Student: The target is gamma-glutamylcyclotransferase from Pseudomonadota, possibly just one domain of it.
Target sequence: MKYFAYGEKMFSPRLYDVIHDATCLGAAKVMGYKLFFHNRGSNDPSGKCNIVPVKDPSCEVYGVLFDIPERERYLLDRAEGLGYGNQEVTLKVFPAKTEDDNKLLPLSGVFAFTYIAYKDNVFEDLVPYTWYKELVISGAKEHHLPAEYIHHLEQFAATQDPNVHRANKQKRYLESLFL
Starting binder, our first template: MTYTREQLEEQVEKYKKVVREADYMTPEEREKLRRMIEEAEKSPYLSEMYLLLEEVIKTIYLIKRSKRLGKRRARRR

This is the structural model for those sequences.
Amino acid sequence: MKYFAYGEKMFSPRLYDVIHDATCLGAAKVMGYKLFFHNRGSNDPSGKCNIVPVKDPSCEVYGVLFDIPERERYLLDRAEGLGYGNQEVTLKVFPAKTEDDNKLLPLSGVFAFTYIAYKDNVFEDLVPYTWYKELVISGAKEHHLPAEYIHHLEQFAATQDPNVHRANKQKRYLESLFL
Amino acid sequence: MTYTREQLEEQVEKYKKVVREADYMTPEEREKLRRMIEEAEKSPYLSEMYLLLEEVIKTIYLIKRSKRLGKRRARRR
């Protein structure tokens, strides 16, 4: 099954915390969407990634396409909070690059599932914690997403997690992964 | 194009160092990873090199996770 990751699950260690047999198919993009950090966290009151359709078809969201075993799909659904703040959607994804050497992603695009916030879980005043934003940026860098897109991610506001133990744990996690 | 041969070669050197310094890995695990890294390094195609390096990341992480779980059980007993 093809899964499009655009948030913290772009960072491969985060995905492998949840599932075992995912295969990376490469950097990908969706057209006619914008990225926000307005999806209320289930375990903390910070903003998490969400994508929203927009009328301008030139707006792009970058991410990573993974092939996941159907038998492990429920683990990802649970980790993403399906039915508790997020819903599943199917969307068409395209290769992030137009080069011919990646035969796993057709230029015409493929259908993939992803998770987006329910409207009731969107709060426009939310900001991510700095460690969460670092996870998203680390995933974007791991998969060599466009430099302009990484710079755009870096411009989002973030706030220090008031839970010092959680913040320190996440910082050590990122430092230990050599990515 | 979002990556260069030079960027991917820097990752190759980084992962060679990680495997060399990983005292938690068995000799068999190190050898498997050395072969995987070597296969990525010699690839003539950047997208293939990138995808092979993603398999290296996966393998390193699953080994680390397996060792963490074993240590936690031993320390709790």
């Amino acid at each position: 099954m093809k899964y499009f990751a655009y948030g913290e699950k772009m960072f491969s260690p985060r995905l492998y915390d949840v599932i075992h047999d995912a295969t990376c198919l490469g950097a990908a993009k969706v057209m006619g969407y914008k990225l926000f950090f307005h999806n209320r966290g289930s375990n903390d009151p910070s903003g998490k990634c969400n994508i929203v359709p927009v009328k301008d078809p030139s707006c792009e969201v970058y991410g990573v396409l993974f092939d996941i075993p159907e038998r492990e799909r429920y683990l990802l659904d649970r980790a993403e909070g399906l039915g508790y703040g997020n819903q599943e959607v199917t969307l068409k994804v395209f290769p992030a690059k137009t080069e011919d050497d990646n035969k796993l992603l057709p230029l015409s695009g493929v259908f993939a599932f992803t998770y987006i916030a329910y409207k009731d879980n969107v709060f426009e005043d939310l900001v991510p914690y700095t460690w969460y934003k670092e996870l998203v940026i680390s995933g974007a860098k791991e998969h060599h997403l466009p430099a302009e897109y990484i710079h755009h991610l870096e411009q989002f506001a973030a706030t220090q997690d008031p839970n010092v133990h959680r913040a320190n744990k996440q910082k050590r996690y990122l430092e230990s992964l050599f990515l | 194009m979002t990556y260069t041969r030079e960027q991917l070669e820097e990752q190759v050197e980084k992962y060679k160092k990680v495997v060399r310094e990983a005292d938690y890995m068995t000799p068999e695990e190190r050898e498997k990873l050395r072969r995987m890294i070597e296969e990525a390094e010699k690839s003539p195609y950047l997208s293939e090199m990138y995808l092979l390096l993603e398999e290296v990341i996966k393998t390193i992480y699953l080994i680390k996770r397996s060792k963490r779980l074993g240590k936690r059980r031993a320390r709790r007993r």
No measured affinities support what follows; the structures and the binding outcomes are all computed predictions.

Student: The first variant pairs Thr2 to Asn with Ile57 to Trp. In the binder's N-terminal loop, Thr2 hydrogen-bonds the backbone of the target's His144 and packs against His144, Leu145 and Pro146. Ile57, on helix 3, packs against the target's Glu142 and Leu179. Will the target be bound less tightly after these edits?

Tutor: Yes, far less tightly, by prediction. The model settles on no pose it trusts, so the new contacts can't be read. One plausible factor is size: Trp is much bulkier than Ile. The pair was tried together, so neither edit can be blamed alone, and the template stays.

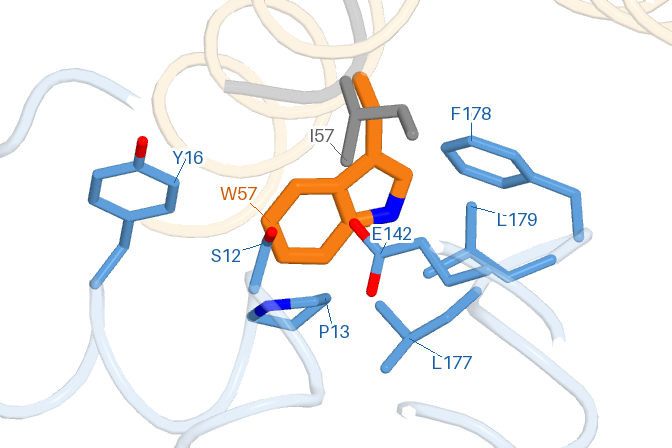
Ile57 to Trp laid onto the template's pose, with the old side chain gray, the new one orange and target residues including Glu142, Phe178 and Leu179 blue. In every panel, a dashed line is a polar contact in that particular model; the text follows the consensus of the predictions, so the two can differ.

Student: Next, Ile57 to Trp again, now with Tyr61 to Met. Tyr61, also on helix 3, packs against the target's Pro13, Tyr16, Asp17 and Leu177, and hydrogen-bonds Asp17. Rate the pair: helps, hurts, or neutral?

Tutor: Hurts, and the predicted loss is large. Again no reliable pose emerges. Met has no hydroxyl, so it can't replace Tyr's hydrogen bond to Asp17, which may be part of the cost. The template is unchanged.

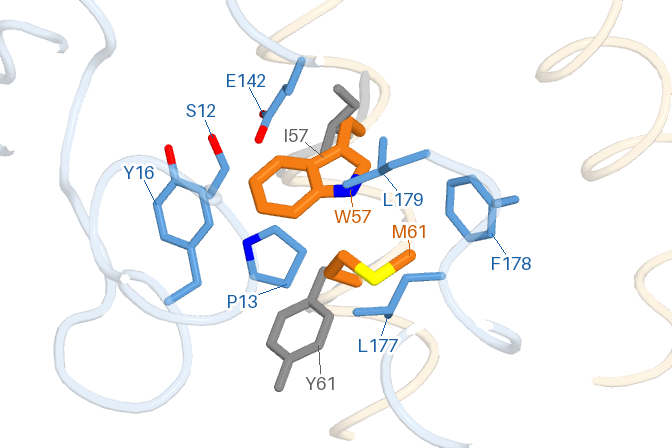
Ile57 to Trp and Tyr61 to Met laid onto the template's pose, near target residues Pro13, Tyr16, Glu142 and Leu177.

Student: Now Leu62 to Thr with Lys64 to Leu, both on helix 3. Leu62 only grazes the target's His20, while Lys64 hydrogen-bonds the backbone of Ser176. Characterise the effect on binding to the target.

Tutor: Strongly unfavourable: predicted binding suffers badly, and the template stays. The variant's pose is too uncertain to interpret. A likely contributor is that Leu's side chain can't hydrogen-bond, so Lys64's link to Ser176 has no substitute.

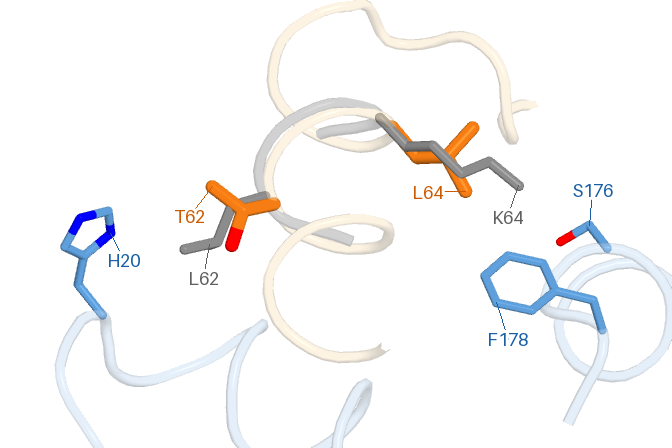
Leu62 to Thr and Lys64 to Leu laid onto the template's pose, near target residues His20, Ser176 and Phe178.

Student: Then Leu51 to Phe with Tyr61 to Phe. Leu51, on helix 3, packs against the target's Cys24 and Leu25. Tyr61 still has its packing and its hydrogen bond to Asp17. Is this variant predicted to be the better binder?

Tutor: No, it is predicted far worse, so the template holds. This time there is a pose to read. Phe51 packs against Leu25 and Gly26, and Phe61 keeps Tyr16 and Asp17 but loses Pro13, Leu177 and the hydrogen bond. Phe is Tyr without the hydroxyl, so that missing bond is a reasonable suspect, though Leu51 changed too.

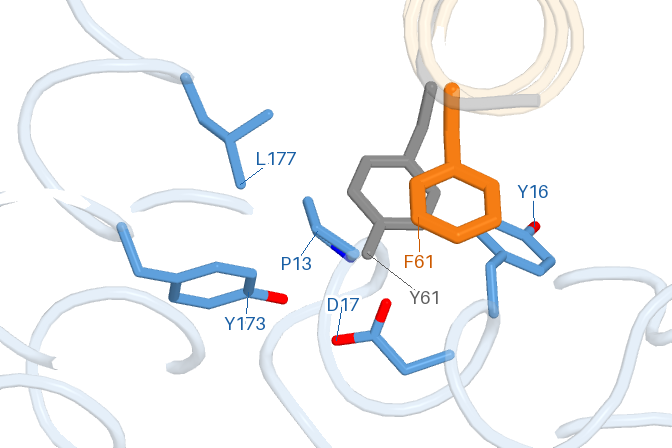
Tyr61 to Phe beside target residues Pro13, Tyr16, Asp17, Tyr173 and Leu177.

Student: Met1 to Glu with Glu55 to Val. Met1, in the N-terminal loop, brushes the target's Lys97, and Glu55, on helix 3, brushes Thr23. Assess whether these edits damage binding to the target.

Tutor: They do; predicted binding suffers greatly, and the template stays. The model gives no dependable pose. Since both original residues make only marginal contact, the contacts don't explain so large a drop.

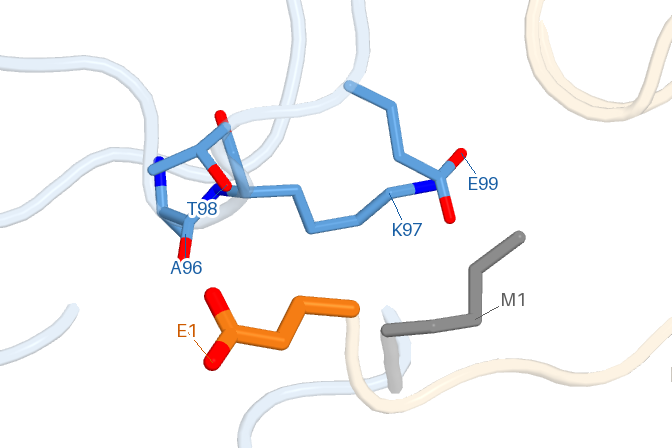
Met1 to Glu laid onto the template's pose, near target residues Ala96, Lys97, Thr98 and Glu99.

Student: Tyr3 to Phe with Glu54 to Arg. Tyr3, in the N-terminal loop, packs against the target's Lys97 and His144. Glu54, on helix 3, hydrogen-bonds Ser12 and packs against Cys24, Glu142 and His143, but its negative charge sits close to that of Glu142. Will the target be bound less tightly?

Tutor: Yes, much less tightly, according to the predictions. The template remains, and the variant's placement can't be trusted. The reason is unclear: charge alone would seem to favour Arg near Glu142.

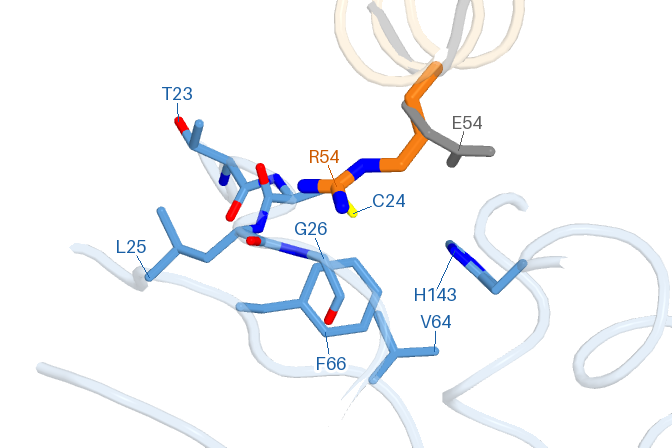
Glu54 to Arg laid onto the template's pose, near target residues Cys24, Leu25, Gly26 and His143.

Student: Lys58 to Leu with Tyr61 to Phe. Lys58, on helix 3, packs against the target's Tyr16 and hydrogen-bonds the backbone of Ala22. Tyr61 is as before. Rate the pair: helps, hurts, or neutral?

Tutor: Hurts, with a large predicted loss, so the template stays. No new contacts can be assigned with confidence. Each edit removes a polar group that hydrogen-bonds the target, which probably matters, but the two effects can't be separated.

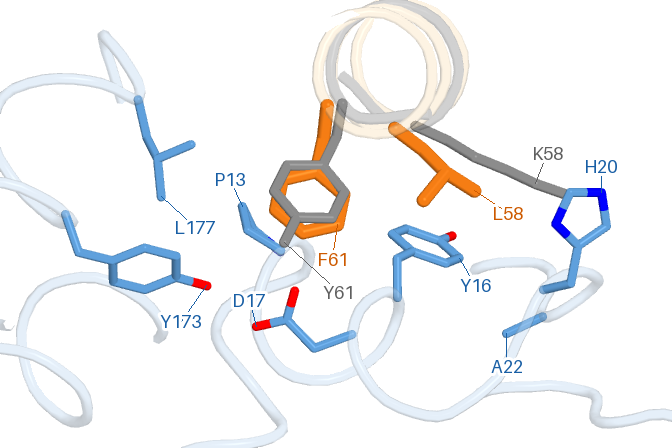
Lys58 to Leu and Tyr61 to Phe laid onto the template's pose, near target residues Tyr16, Asp17, Ala22 and Leu177.

Student: Tyr50 to Lys with Ile57 to Glu, both on helix 3. Tyr50 packs against the target's Cys24, Gly26, His143 and His144, and hydrogen-bonds His143. Ile57 packs against Glu142 and Leu179. Characterise the effect on binding.

Tutor: Very unfavourable: binding is predicted to suffer heavily, and the template is kept. The pose is again unreliable. Glu57 would probably put a negative charge near the target's Glu142, while Lys50 gives up an aromatic ring; either could contribute.

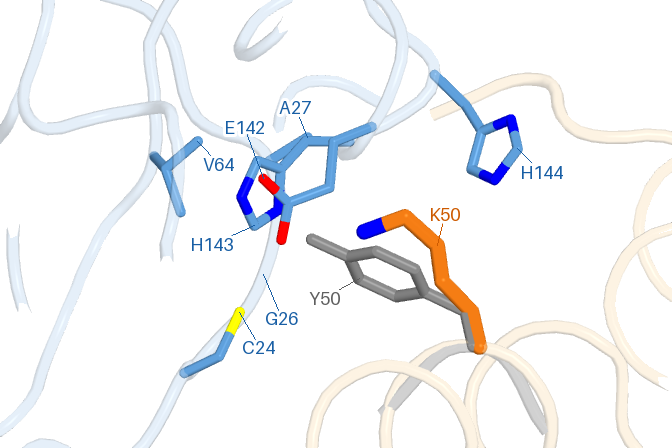
Tyr50 to Lys laid onto the template's pose, near target residues Cys24, Gly26, Glu142, His143 and His144.

Student: Glu39 to Lys with Glu54 to Gln. Glu39, on helix 2, has no steady contact with the target. Glu54 has the contacts I described earlier, including the like charge near Glu142. Is this variant predicted to be the better binder?

Tutor: Yes, predicted better, so Lys39 and Gln54 both go into the template. Gln54 packs against Cys24 and His143, without Glu54's hydrogen bond to Ser12, and Lys58 now also packs against Asp21. Gln is neutral, so relief from the repulsion by Glu142 is a likely reason. Lys39 still touches nothing steadily, but its share can't be ruled out.

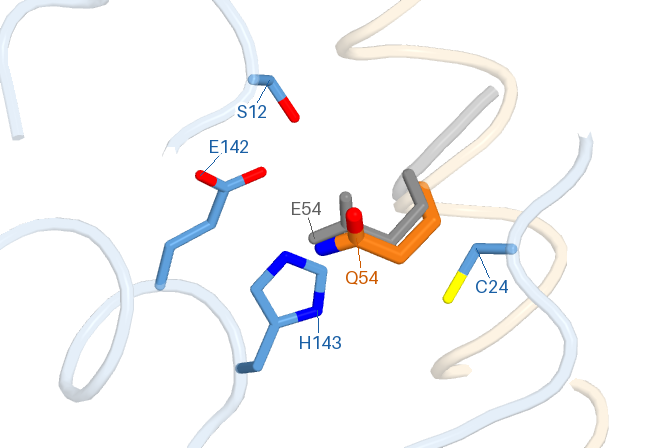
Glu54 to Gln beside target residues Ser12, Cys24, Glu142 and His143.

Student: From that template, Gln11 to Asn with Asp23 to Lys. Gln11, on helix 1, hydrogen-bonds the target's His144. Asp23, in a loop, makes no steady contact. Assess whether these edits damage binding.

Tutor: They don't; predicted binding improves, and Asn11 and Lys23 join the template. Asn11 keeps the His144 hydrogen bond, packs against that residue and adds a hydrogen bond to the backbone of Glu142. Elsewhere, Met1 pairs backbone to backbone with Thr98, Thr2 packs against Glu99, and Gln7's backbone hydrogen-bonds His144; Tyr3, Leu8 and Tyr50 lose their packing on His144. Asn11's extra hydrogen bond may help, but Lys23, with no steady contact, was not tested separately.

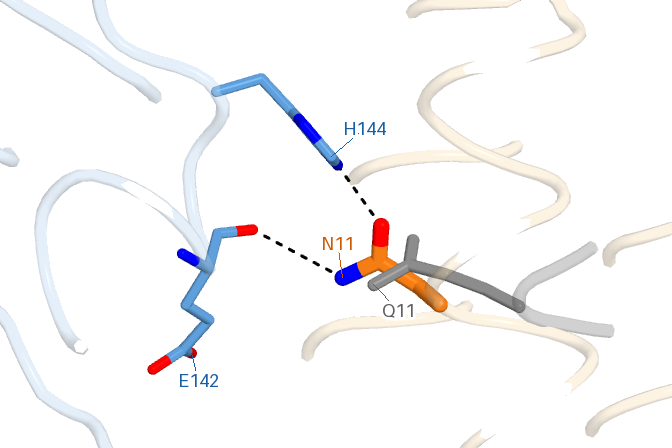
Gln11 to Asn beside target residues Glu142 and His144.

Student: Now Asn11 back to Gln, with Ile57 to Trp. Asn11 has the contacts you just gave, and Ile57 now packs against the target's Ser12, Glu142 and Phe178. Will the target be bound less tightly?

Tutor: Yes, far less tightly, the predictions say, and the template keeps Asn11 and Ile57. No trustworthy pose is found. Trp's bulk is again a possible cause, but position 11 changed as well.

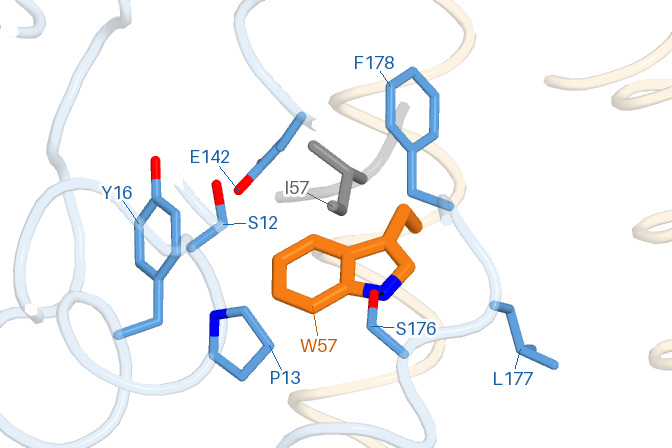
Ile57 to Trp beside target residues Ser12, Tyr16, Glu142, Leu177 and Phe178.

Student: Asn11 to Gln again, this time with Tyr61 to Met. Tyr61 still packs against Pro13, Tyr16, Asp17 and Leu177 and hydrogen-bonds Asp17. Helps, hurts, or neutral?

Tutor: Hurts, by a wide predicted margin; the template stays. Gln11 keeps only the His144 hydrogen bond. Met61 packs against Ser12, Pro13, Tyr16 and Leu177 but has no contact with Asp17. Tyr3, Leu8 and Tyr50 regain packing on His144, while Gln7 loses its contacts there. Met still packs well, so the missing polar link to Asp17 may be what counts at position 61.

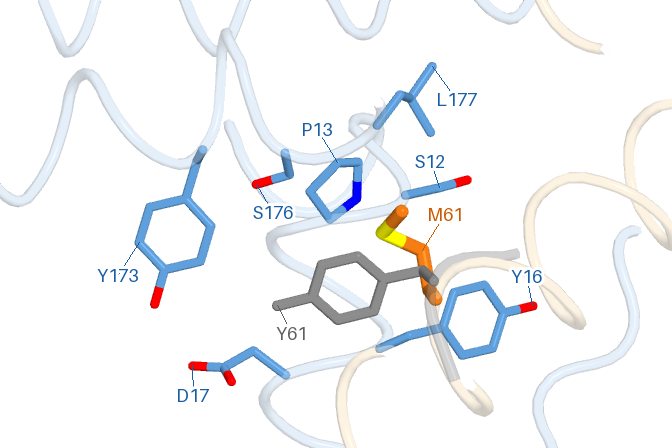
Tyr61 to Met beside target residues Ser12, Pro13, Tyr16, Asp17 and Leu177.

Student: Leu51 to Gln with Gln54 to Leu. In the current template, Leu51 packs against the target's Leu25 and Leu104. Gln54 hydrogen-bonds Ser12 and Glu142 and packs against Cys24 and His143. Characterise the effect on binding.

Tutor: Markedly unfavourable: predicted binding drops a long way, and the template is retained. Gln51 merely skims Cys24, and Leu54 packs against Cys24 alone. The swap probably puts each kind of side chain in the wrong place, polar where the target is greasy and greasy where it offers hydrogen bonds.

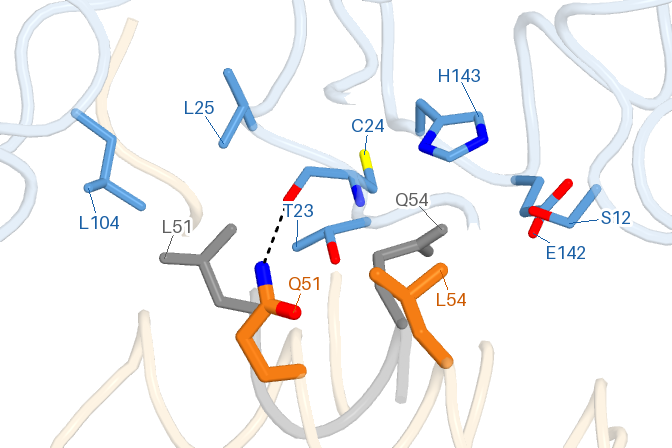
Leu51 to Gln and Gln54 to Leu beside target residues Ser12, Cys24, Leu25, Leu104 and Glu142.

Student: Leu8 to Val with Glu55 to Val. Leu8, on helix 1, lightly touches the target's His144, and Glu55 lightly touches Thr23. Is this variant predicted to be the better binder?

Tutor: No, predicted far worse, so the template stands. Neither Val makes steady contact. Met1 loses its backbone pairing with Thr98, Thr2 its packing on Glu99, and Gln7 its backbone hydrogen bond to His144. Those losses fit the direction, but why such small edits should cause them isn't clear.

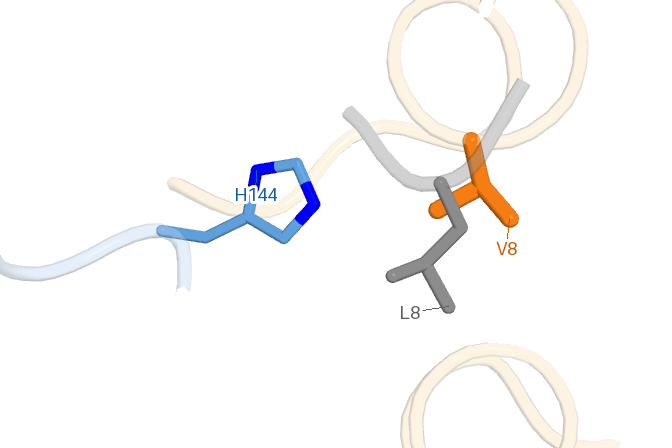
Leu8 to Val beside target residue His144.

Student: Thr2 to Ser with Ser47 to Gly. Thr2 now packs against the target's Glu99. Ser47, on helix 3, packs against Glu99 and Leu104 and hydrogen-bonds Asp101. Assess whether these edits damage binding.

Tutor: They don't; predicted binding is about the same, and the template is left as it is. Ser2 just grazes Lys97, Thr98 and Glu99, and Gly47 touches nothing steadily. Tyr3 gains His144 and Ile57 gains Pro13, while Tyr24 loses Leu179 and Gln54 loses His143. Perhaps the original contacts at 2 and 47 contribute little, or the changes offset one another.

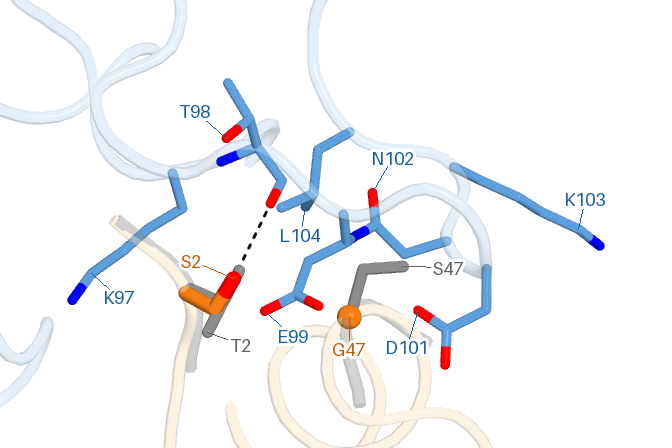
Thr2 to Ser and Ser47 to Gly beside target residues Lys97, Glu99, Asp101 and Leu104.

Student: Thr2 to Ile with Lys64 to Tyr. Thr2 packs against Glu99. Lys64 hydrogen-bonds the backbone of the target's Ser176 and Leu177 and packs against Leu177. Will the target be bound less tightly?

Tutor: Yes, far less tightly, as predicted, and the template doesn't change. Ile2 packs against Lys97. Tyr64 packs against Tyr173, Ser176 and Leu177 but makes neither hydrogen bond. Met1 also loses Thr98 and Pro146. Packing apparently doesn't make up for Lys64's lost hydrogen bonds, though Ile2 may share the blame.

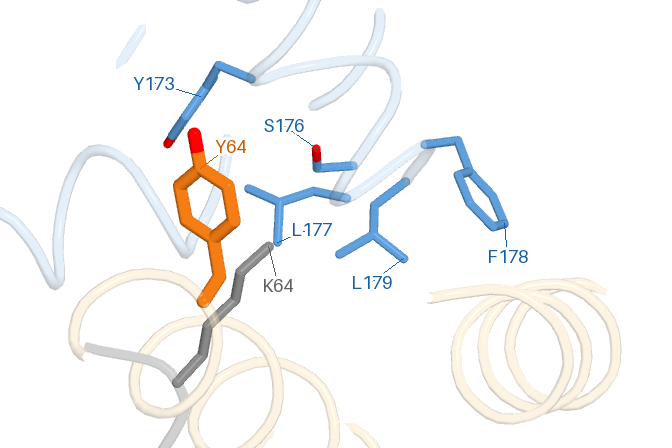
Lys64 to Tyr beside target residues Tyr173, Ser176, Leu177 and Phe178.

Student: So which design comes out on top?

Tutor: The template carrying Glu39 to Lys, Glu54 to Gln, Gln11 to Asn and Asp23 to Lys. It is predicted to bind far better than the starting design.
Best design: MTYTREQLEENVEKYKKVVREAKYMTPEEREKLRRMIEKAEKSPYLSEMYLLLQEVIKTIYLIKRSKRLGKRRARRR

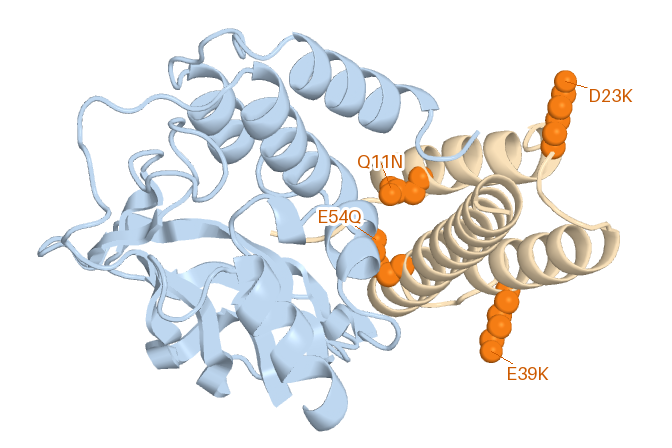
The whole complex, with the target pale blue, the binder pale orange and the side chains that differ from the start shown as orange spheres.

Student: What does this target want from a binder?

Tutor: The predictions favor a helix 3 that mixes greasy and polar side chains in set places. Position 61 suits Tyr, which packs and also hydrogen-bonds Asp17; Phe and Met appear only in losing pairs. Position 57 suits a mid-sized greasy residue such as Ile, with Trp and Glu both in losing pairs. Leu fits at 51, and Tyr at 50.

Position 54 favors a neutral polar residue, Gln, near Glu142; Arg and Leu there both came in losing pairs. Lys58 and Lys64 reach backbone on the target, and replacing either coincided with large losses. On helix 1, Asn11 serves His144 and the backbone of Glu142. Positions 2 and 47 tolerate Ser and Gly together, but Asn or Ile at 2 came in losing pairs.

So avoid negative charge facing Glu142, oversized residues at 57, and trading hydrogen-bonding side chains for purely greasy ones. Every variant changed two residues, so these remain leanings rather than proven single effects.